The binder, an antibody Fv, covered a mostly helical surface of the enamine deaminase RidA from Streptomycetaceae, where charged side chains surround a small hydrophobic patch. Every structure and outcome here came from computation, and no binding was tested experimentally.

Target sequence: MSRELIVRGKVPGYRYSPGVVVGDTAYLAGHFGVDGEGKLVADDVAGQGRRALENMGATLAAAGMRLGDVVSMRVWLTTYDDMPAFDAVYGEFFATDPPARTAFMVQRLPLGAAVELDAIAVRDSAEVKARLA

Starting design: VH: QVQLVQSGAEVKKPGSSVKVSCRASGGSSFSLKLSWVRQAPGQGLEWMGGIIVTIDLEHYAQKFQGRVTITADASTSTAYMELSSLRSEDTAVYYCARHSYLKDKETKSTISVMAYWGQGTLVTVSS VL: AIRMTQSPSSVSASVGDRVTITCRASQSIYHYLAWYQQKPGKAPKLLIYSARNLPSGVPSRFSGSGSGTDFTLTISSLQPEDFATYYCQQSNGAFLTFGPGTKVDIK

The predicted pose of the binder on its target:
């Protein structure tokens, strides 16, 4: 299989792809609540989280995918005290049938960020076929 | 100085559809989050659904699922709400509302809230 | 869906009275509650956000309190321009819900 590179949102001079597509699967790099110049848009986890999810949606759109195609999400926080505020914002984007999610705390994040997100998405996977028990 | 201007009043027959527009101007133009809220005569406010315009992410209240379609055109800063299979009980004023991000003074969190409202669009469904 | 109730459904009060309106959610919505004022023939106006925060331009006689499931809007001294219907609205998640409204009539 060959790969397709998502180049939208790449910070010049850094060695990474914002996402890599192989077949129907997108592997996303870490996303932050940053503007087009790479600056954090807020000092709190809710403002940053909302923009990080919007930025992730835009990255997926460049590959013909949507946030609904995310099947696995990782949430990188610097304190668990931020989890309730982040989760409220997260629920604005993932209301029904949310992806698998892992949240964990790290000592520091790039840019001094309060949250970083990465994800795996699968093309056209948003529809639920069954609820397994 | 955010302004929301909605399309004009409409009179519709049962079984038809209506599409109401809402054009935003002023403020930064945005990753827009918009909601549609209706109010039948003498009744309360009822949220129908919303959209995050830049990523085309919509959610609908269960009551309207399957009958409502919310869309947006980011290049014109315009959102649309289409309600199909109209009935007399769909007679209402339909509002668009734009969300703002405001700081909670105590928690310091940025909160999303419907801060700006359009003038409303009366849709009358009569045979 | 998170259900919202309000009490009372209506109230008649005199200018200068203290008016208290309550709002209850069917499950915890933390602080994610807003209050709106709507005058006849007008669009709703944001009055309180995040349970107790006043936006710029809202008179200080309005205050909000509560968290979790129980919330209160208080008008400390009712004025003639406060004749309106007041709605609470939860925003915990992507699906928003209004309360049924409380009509305040000035006698």
């Amino acid at each position: 299989m060959s790969r397709e590179l998502i180049v939208r949102g790449k910070v010049p001079g850094y060695r990474y792809s914002p996402g890599v597509v192989v077949g129907d699967t997108a592997y996303l790099a870490g996303h932050f609540g940053v503007d087009g110049e790479g600056k954090l848009v807020a000092d709190d986890v809710a403002g940053q989280g909302r923009r990080a999810l919007e930025n992730m949606g835009a990255t997926l759109a460049a590959a013909g995918m949507r946030l609904g195609d995310v099947v696995s999400m990782r949430v990188w926080l610097t304190t668990y005290d931020d989890m309730p505020a982040f989760d409220a914002v997260y629920g604005e984007f993932f209301a029904t049938d949310p992806p698998a999610r892992t949240a964990f705390m790290v000592q520091r994040l790039p840019l001094g960020a309060a949250v970083e997100l990465d994800a795996i998405a699968v093309r056209d996977s948003a529809e639920v076929k069954a609820r397994l028990a | 100085q955010v302004q929301l201007v909605q399309s004009g009043a409409e009179v519709k027959k049962p079984g038809s559809s209506v599409k109401v527009s809402c054009r935003a101007s002023g403020g930064s133009s945005f990753s827009l989050k918009l909601s549609w809220v209706r109010q039948a005569p003498g009744q309360g406010l009822e949220w129908m659904g919303g959209i995050i315009v830049t990523i085309d992410l919509e959610h609908y209240a269960q009551k309207f699922q399957g009958r409502v379609t919310i869309t947006a055109d980011a290049s014109t800063s315009t959102a649309y709400m289409e309600l199909s299979s109209l009935r007399s009980e769909d007679t209402a004023v339909y509002y668009c509302a734009r969300h703002s991000y405001l700081k909670d003074k105590e928690t310091k969190s940025t909160i999303s809230v419907m801060a700006y409202w359009g003038q409303g669009t009366l849709v009358t469904v009569s045979s | 869906a998170i259900r919202m109730t309000q009490s009372p459904s209506s109230v008649s009060a005199s200018v200068g009275d203290r008016v208290t309106i309550t709002c209850r959610a069917s499950q915890s919505i933390y602080h994610y509650l807003a209050w709106y004022q709507q005058k006849p023939g007008k669009a709703p106006k944001l009055l309180i956000y995040s349970a107790r925060n006043l936006p710029s331009g809202v008179p200080s006689r309005f205050s909000g309190s509560g968290s979790g499931t129980d919330f209160t809007l208080t008008i400390s001294s009712l004025q003639p321009e406060d004749f309106a219907t007041y709605y609470c609205q939860q925003s915990n998640g992507a699906f928003l819900t209004f309360g049924p409204g409380t009509k305040v009539d000035i006698k």

Binder residues carry a VH or VL prefix and are numbered sequentially along each chain, not by an antibody scheme. Residues without a prefix belong to the target.

At the start, CDR-H3 lay over D43, D44, G47 and R50, while CDR-H1 reached E54 and E92. CDR-H2 covered the hydrophobic patch at L67 and F93, and VL met the stretch from A88 to T96.

## Mutant 1

VH S109H + VH T110D changed neighbouring residues in CDR-H3. The serine only grazed D44, A46 and A85. The threonine rested on G47 and hydrogen-bonded to D44 through both backbone and side chain.

The binder bearing this pair was predicted to stick to the target less well than the starting design, which remained the working design. It could not be placed reliably, so its contacts were unknown. A carboxylate next to D44 would plausibly be repelled, although the histidine may also have contributed.

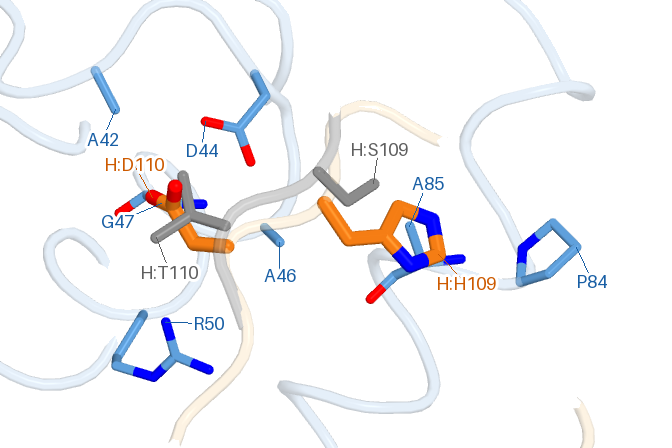
VH S109H + VH T110D laid onto the earlier design's pose near D44, A46, G47 and A85, with old side chains gray, new ones orange and target residues blue. Here and below, any dashes link polar atoms that lie close in one sampled model; the discussion ignores those that don't recur across predictions.

## Mutant 2

VH S109N + VL Y32F replaced the same lightly engaged serine, along with a CDR-L1 tyrosine that lay against A88.

Predicted affinity following these edits turned out lower, and neither was kept. The model found no dependable binding position. Both changes were modest, an amide for a hydroxyl and the loss of a ring hydroxyl, and the earlier contacts did not explain the drop.

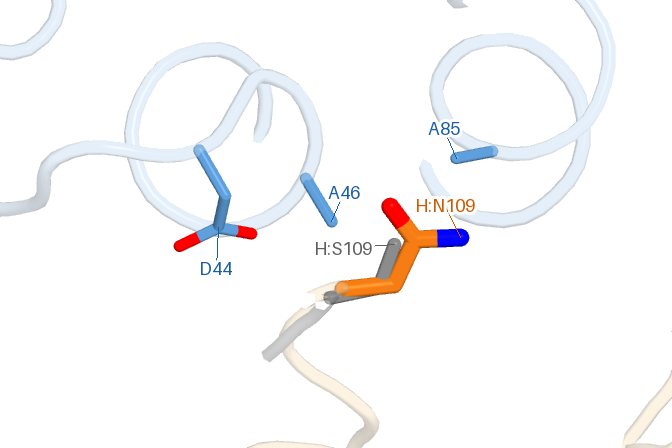
VH S109N laid onto the earlier design's pose, beside D44, A46 and A85.

## Mutant 3

In VH I55H + VH Y101K, the outgoing CDR-H2 isoleucine touched E54, G57, L67 and F93, and the CDR-H3 tyrosine leaned on R50.

Adding this pair was expected to make binding weaker, and it was dropped. No trustworthy complex emerged. Lysine would have brought a positive charge up to R50, and histidine a polar ring to a largely hydrophobic spot. Either could have been responsible.

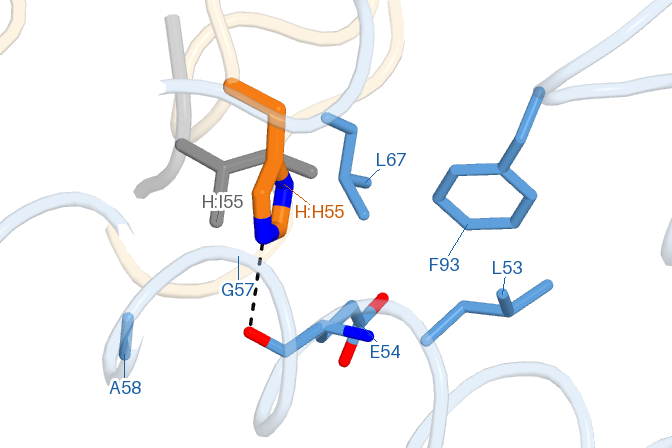
VH I55H with E54, G57, L67 and F93.

## Mutant 4

VH I52G + VL Y32R altered two nonpolar contacts: the CDR-H2 isoleucine against F93 and the tyrosine ring against A88.

Against the target, this mutant was a predicted regression from the working design and was set aside. Its placement was uncertain. Glycine has no side chain to cover F93, and arginine is an unlikely partner for an alanine, so both edits may have given up useful packing.

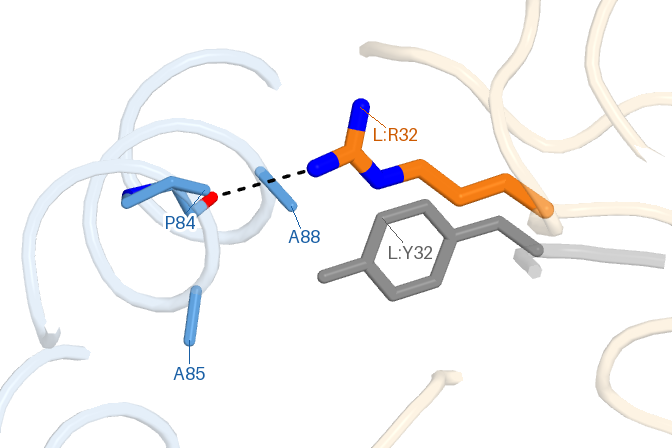
VL Y32R near P84, A85 and A88.

## Mutant 5

VH K33R changed a CDR-H1 lysine that formed a salt bridge with E92.

In the model, this edit weakened the interaction with the target, so the lysine stayed. No convincing pose was obtained. Because arginine retains the charge, its larger, flatter tip may have fitted poorly with the loops as they then stood.

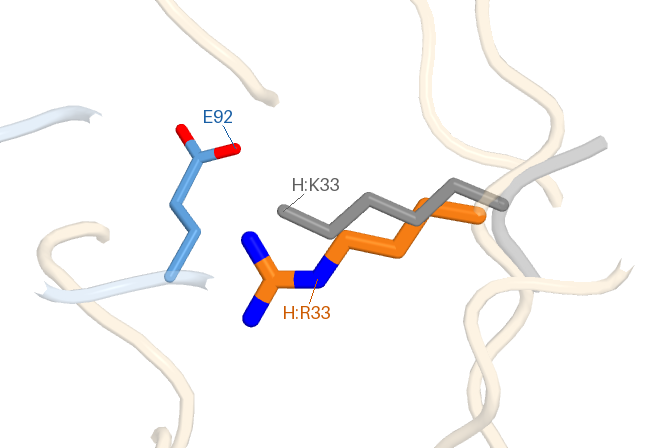
VH K33R beside E92.

## Mutant 6

VH S28D + VH I55G paired a CDR-H1 serine that had no steady target contact with the isoleucine lying across E54, G57, L67 and F93.

The binder bearing these edits was predicted to stick better, and it became the working design. VH D28 likewise found no steady partner, and VH G55 only brushed G57, R66 and L67. The gains lay nearby: VH D56 formed a salt bridge with R66, VH L57 met L67, and VH H59 hydrogen-bonded to the F93 backbone. Removing the side chain may have let CDR-H2 settle closer to the target.

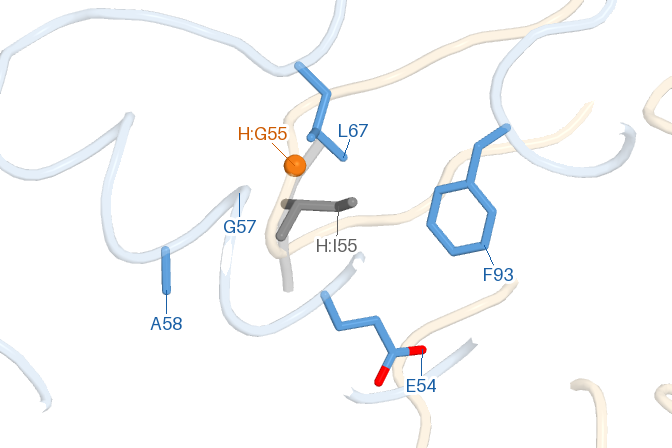
VH I55G with E54, G57, A58, L67 and F93.

## Mutant 7

VH G55I restored the isoleucine while leaving VH D28 in place. The glycine had made only faint contact with G57, R66 and L67.

Computed affinity following this reversal came out lower, and glycine was retained. The mutant had no reliable pose. Since only VH position 55 changed, the comparison showed that the previous gain depended on the glycine, probably through the fit of the whole loop.

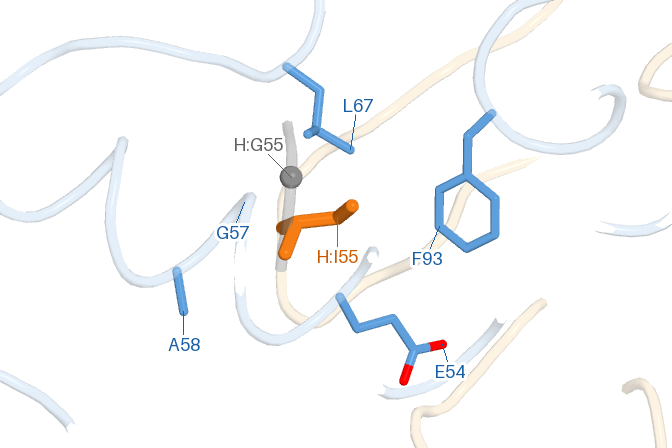
VH G55I with E54, G57, A58, L67 and F93.

## Mutant 8

VH T110Y replaced the threonine sitting on G47. Its backbone hydrogen-bonded to D44 and R50, and its side chain to D44.

Adding this edit was expected to make binding much weaker, and it was discarded. The binder could no longer be positioned with confidence. Threonine holds a hydroxyl close to the backbone, which appeared to suit the tight approach over G47. A tyrosine ring probably could not fit while preserving those hydrogen bonds.

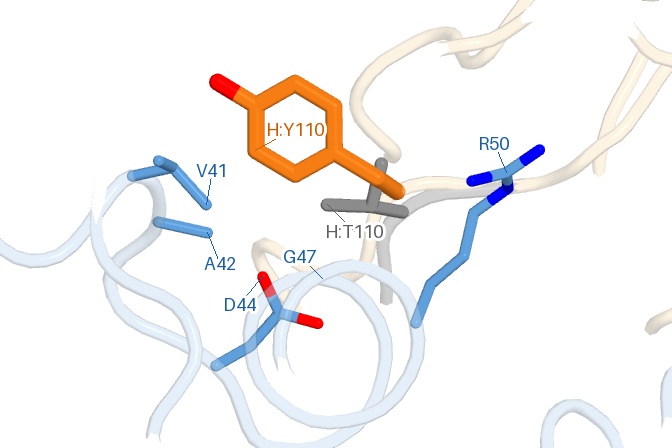
VH T110Y among D44, G47 and R50.

## Mutant 9

VH S109Q + VH I111V changed the residues flanking that threonine. The serine skimmed D44, A46 and A85, and the isoleucine hardly reached R50.

This mutant was a predicted improvement on the working design, and both edits were carried forward. VH Q109 nestled against D44, A46 and A85 and hydrogen-bonded to the backbone of V45 and A46, while VH V111 remained marginal. Glutamine seemed long enough to reach backbone groups exposed at the start of the helix, which serine and perhaps asparagine were not. The contacts pointed to the glutamine, but neither edit was tried alone.

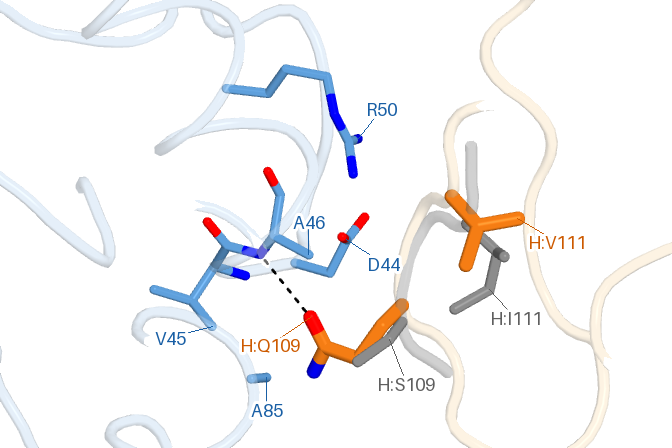
VH S109Q + VH I111V with D44, V45, A46, R50 and A85.

## Mutant 10

VH Q109Y + VL A94K replaced the glutamine bonded to V45 and A46, plus a CDR-L3 alanine that touched E92 and shared a backbone hydrogen bond with G91.

In the prediction, the pair greatly weakened the interaction, and the working design stood. No credible arrangement was found. Tyrosine lacks the amide that suited the helix start, and lysine may have crowded a close backbone contact despite the nearby acid. Their effects could not be separated.

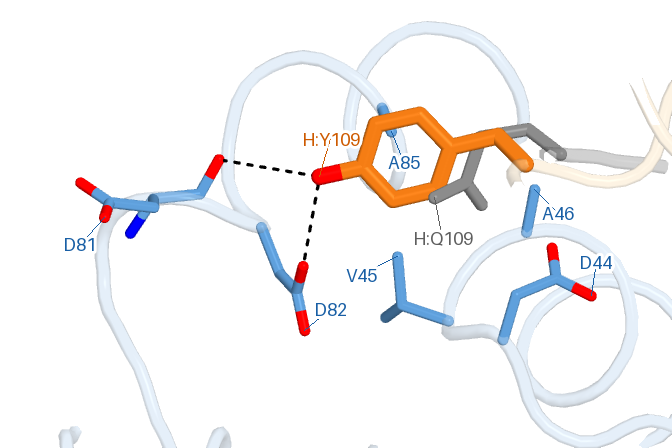
VH Q109Y near D44, V45, A46 and A85.

## Mutant 11

VH I52L + VH G55W both fell in CDR-H2. The isoleucine lay on F93, and the glycine by now made a backbone hydrogen bond with L67.

The binder bearing them was predicted to stick far less well and was not kept. Its pose was unresolved. Tryptophan probably obstructed the loop's close approach, consistent with the earlier preference for glycine, though the differently branched leucine could have added to the loss.

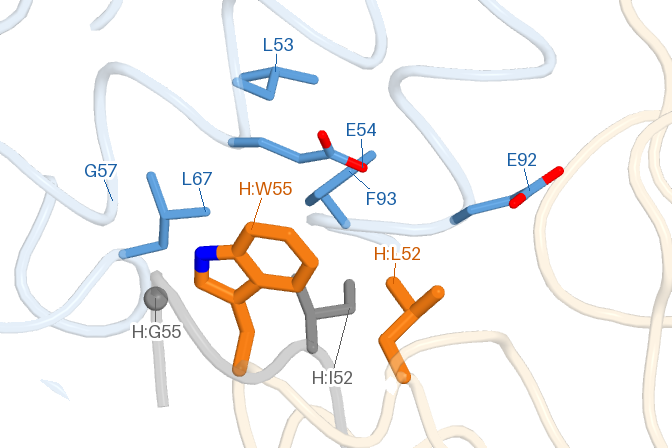
VH I52L + VH G55W near E54, G57, L67 and F93.

## Mutant 12

VH K33R + VL L96K combined the arginine swap with a change in CDR-L3. At this stage VH K33 scarcely touched E92, and the leucine had no steady target contact.

Predicted affinity following the pair turned out higher, making this the working design. VH R33 formed a salt bridge with E92, though it also came near the like-charged R50. VL K96 found no steady partner. Elsewhere, VH F30 settled against E54, N55 and A58, and VH T54 lost a hydrogen bond to the E54 backbone.

The same arginine had fared worse in mutant 5, so its value apparently depended on context. Either the intervening edits or VL K96 could have made the difference.

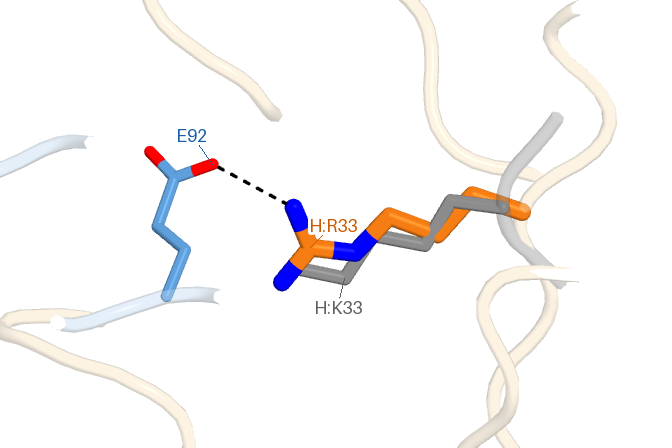
VH K33R next to E92.

## Mutant 13

VH S31Y + VH V111K replaced a CDR-H1 serine hydrogen-bonded to E54 and the valine that just reached R50.

Adding these edits was expected to make binding far weaker, and they were dropped. VH Y31 lay against R51 and E54 and hydrogen-bonded to N55, while VH K111 only grazed R50. VH Y101 gained contact with E54 and VH S112 with R50, but VH F30 came away from R51, E54 and N55. The tyrosine may have displaced its aromatic neighbour, and a lysine near R50 may have added repulsion.

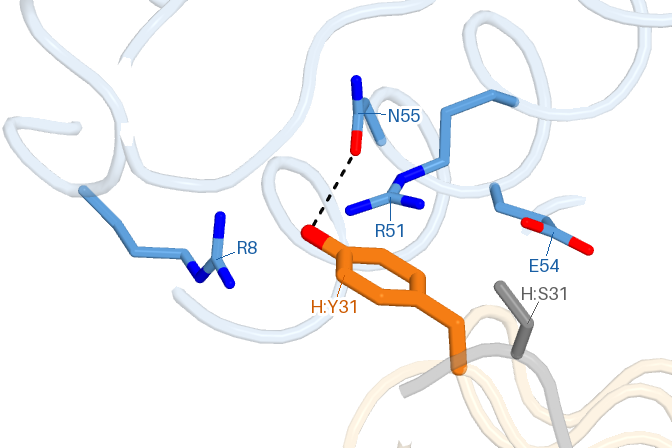
VH S31Y with R51, E54 and N55.

## Mutant 14

VH Y101D changed the tyrosine that leaned on R50 and, in this design, hydrogen-bonded to E54.

This mutant was a computed improvement on the working design and took its place. VH D101 formed a salt bridge with R50, and VH R33 switched its own from E92 to E54. VH T54 gained contact with E54, and the bridge from VH D56 to R66 reappeared. The aspartate probably helped both by pairing with R50 and by easing the repulsion between R50 and VH R33.

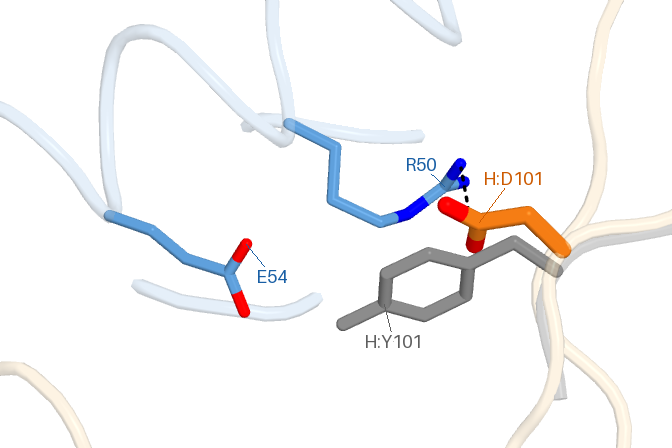
VH Y101D with R50 and E54.

## Mutant 15

VH G55I + VH D101E replaced the glycine bonded to the L67 backbone and lengthened the acid paired with R50.

The pair was predicted to weaken the interaction and was not adopted. VH I55 touched E54, G57, A58 and F93, VH E101 kept the salt bridge with R50, and VH R33 regained its bridge to E92. However, VH G55's backbone bond was gone, VH D28 lost a salt bridge with R51, and VH T54 left E54 and A58. As in mutant 7, isoleucine may have held CDR-H2 away from the surface, although a cost from the glutamate could not be excluded.

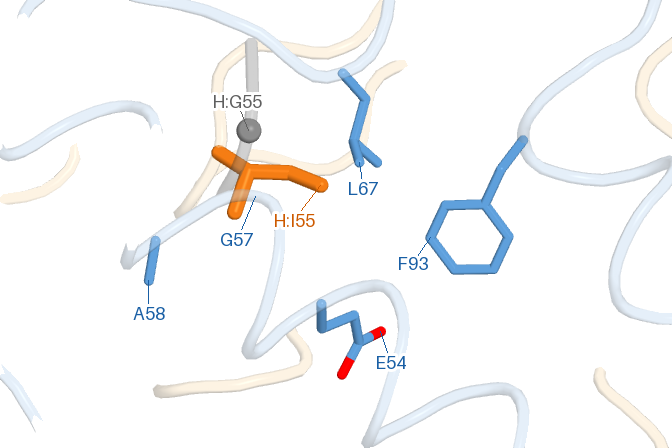
VH G55I beside E54, G57, A58 and F93.

## What the predictions favored

The best design overall was mutant 14, which carried VH S28D + VH K33R + VH I55G + VH Y101D + VH S109Q + VH I111V + VL L96K. It had a confidently modelled interface and was predicted to bind far better than the start.

Final design: VH: QVQLVQSGAEVKKPGSSVKVSCRASGGDSFSLRLSWVRQAPGQGLEWMGGIIVTGDLEHYAQKFQGRVTITADASTSTAYMELSSLRSEDTAVYYCARHSDLKDKETKQTVSVMAYWGQGTLVTVSS VL: AIRMTQSPSSVSASVGDRVTITCRASQSIYHYLAWYQQKPGKAPKLLIYSARNLPSGVPSRFSGSGSGTDFTLTISSLQPEDFATYYCQQSNGAFKTFGPGTKVDIK

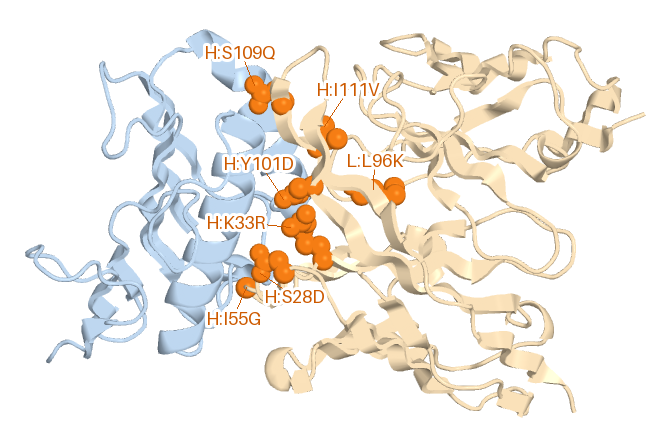
The whole final complex, with the target pale blue, the binder pale orange and side chains that differ from the start as orange spheres.

The predictions favored matching the target's charges. Acids at VH D101, VH D28, VH D56 and VH E58 met R50, R51 and R66, while VH K103 met D43 and D44. VH R33 paired with E54, though arginine there was favored only alongside other edits.

Near D44 to G47, the preferred side chains were neutral and polar: a compact threonine at VH 110 and a longer glutamine at VH 109. The hydrophobic patch at L67 and F93 was covered by VH I52 and VH L57, with glycine at VH 55 apparently letting the backbone come close. VH F30 lay along the helix from R51 to A58 beside the small VH S31, and VL Y32, VL A94 and VL F95 held the stretch from A88 to A95.

The clearest things to avoid were bulk at VH 55 and VH 110. Mutants with large rings at VH 31 or VH 109, or with like charges facing D44 or R50 from CDR-H3, were also disfavored, although those changes were only tried in pairs.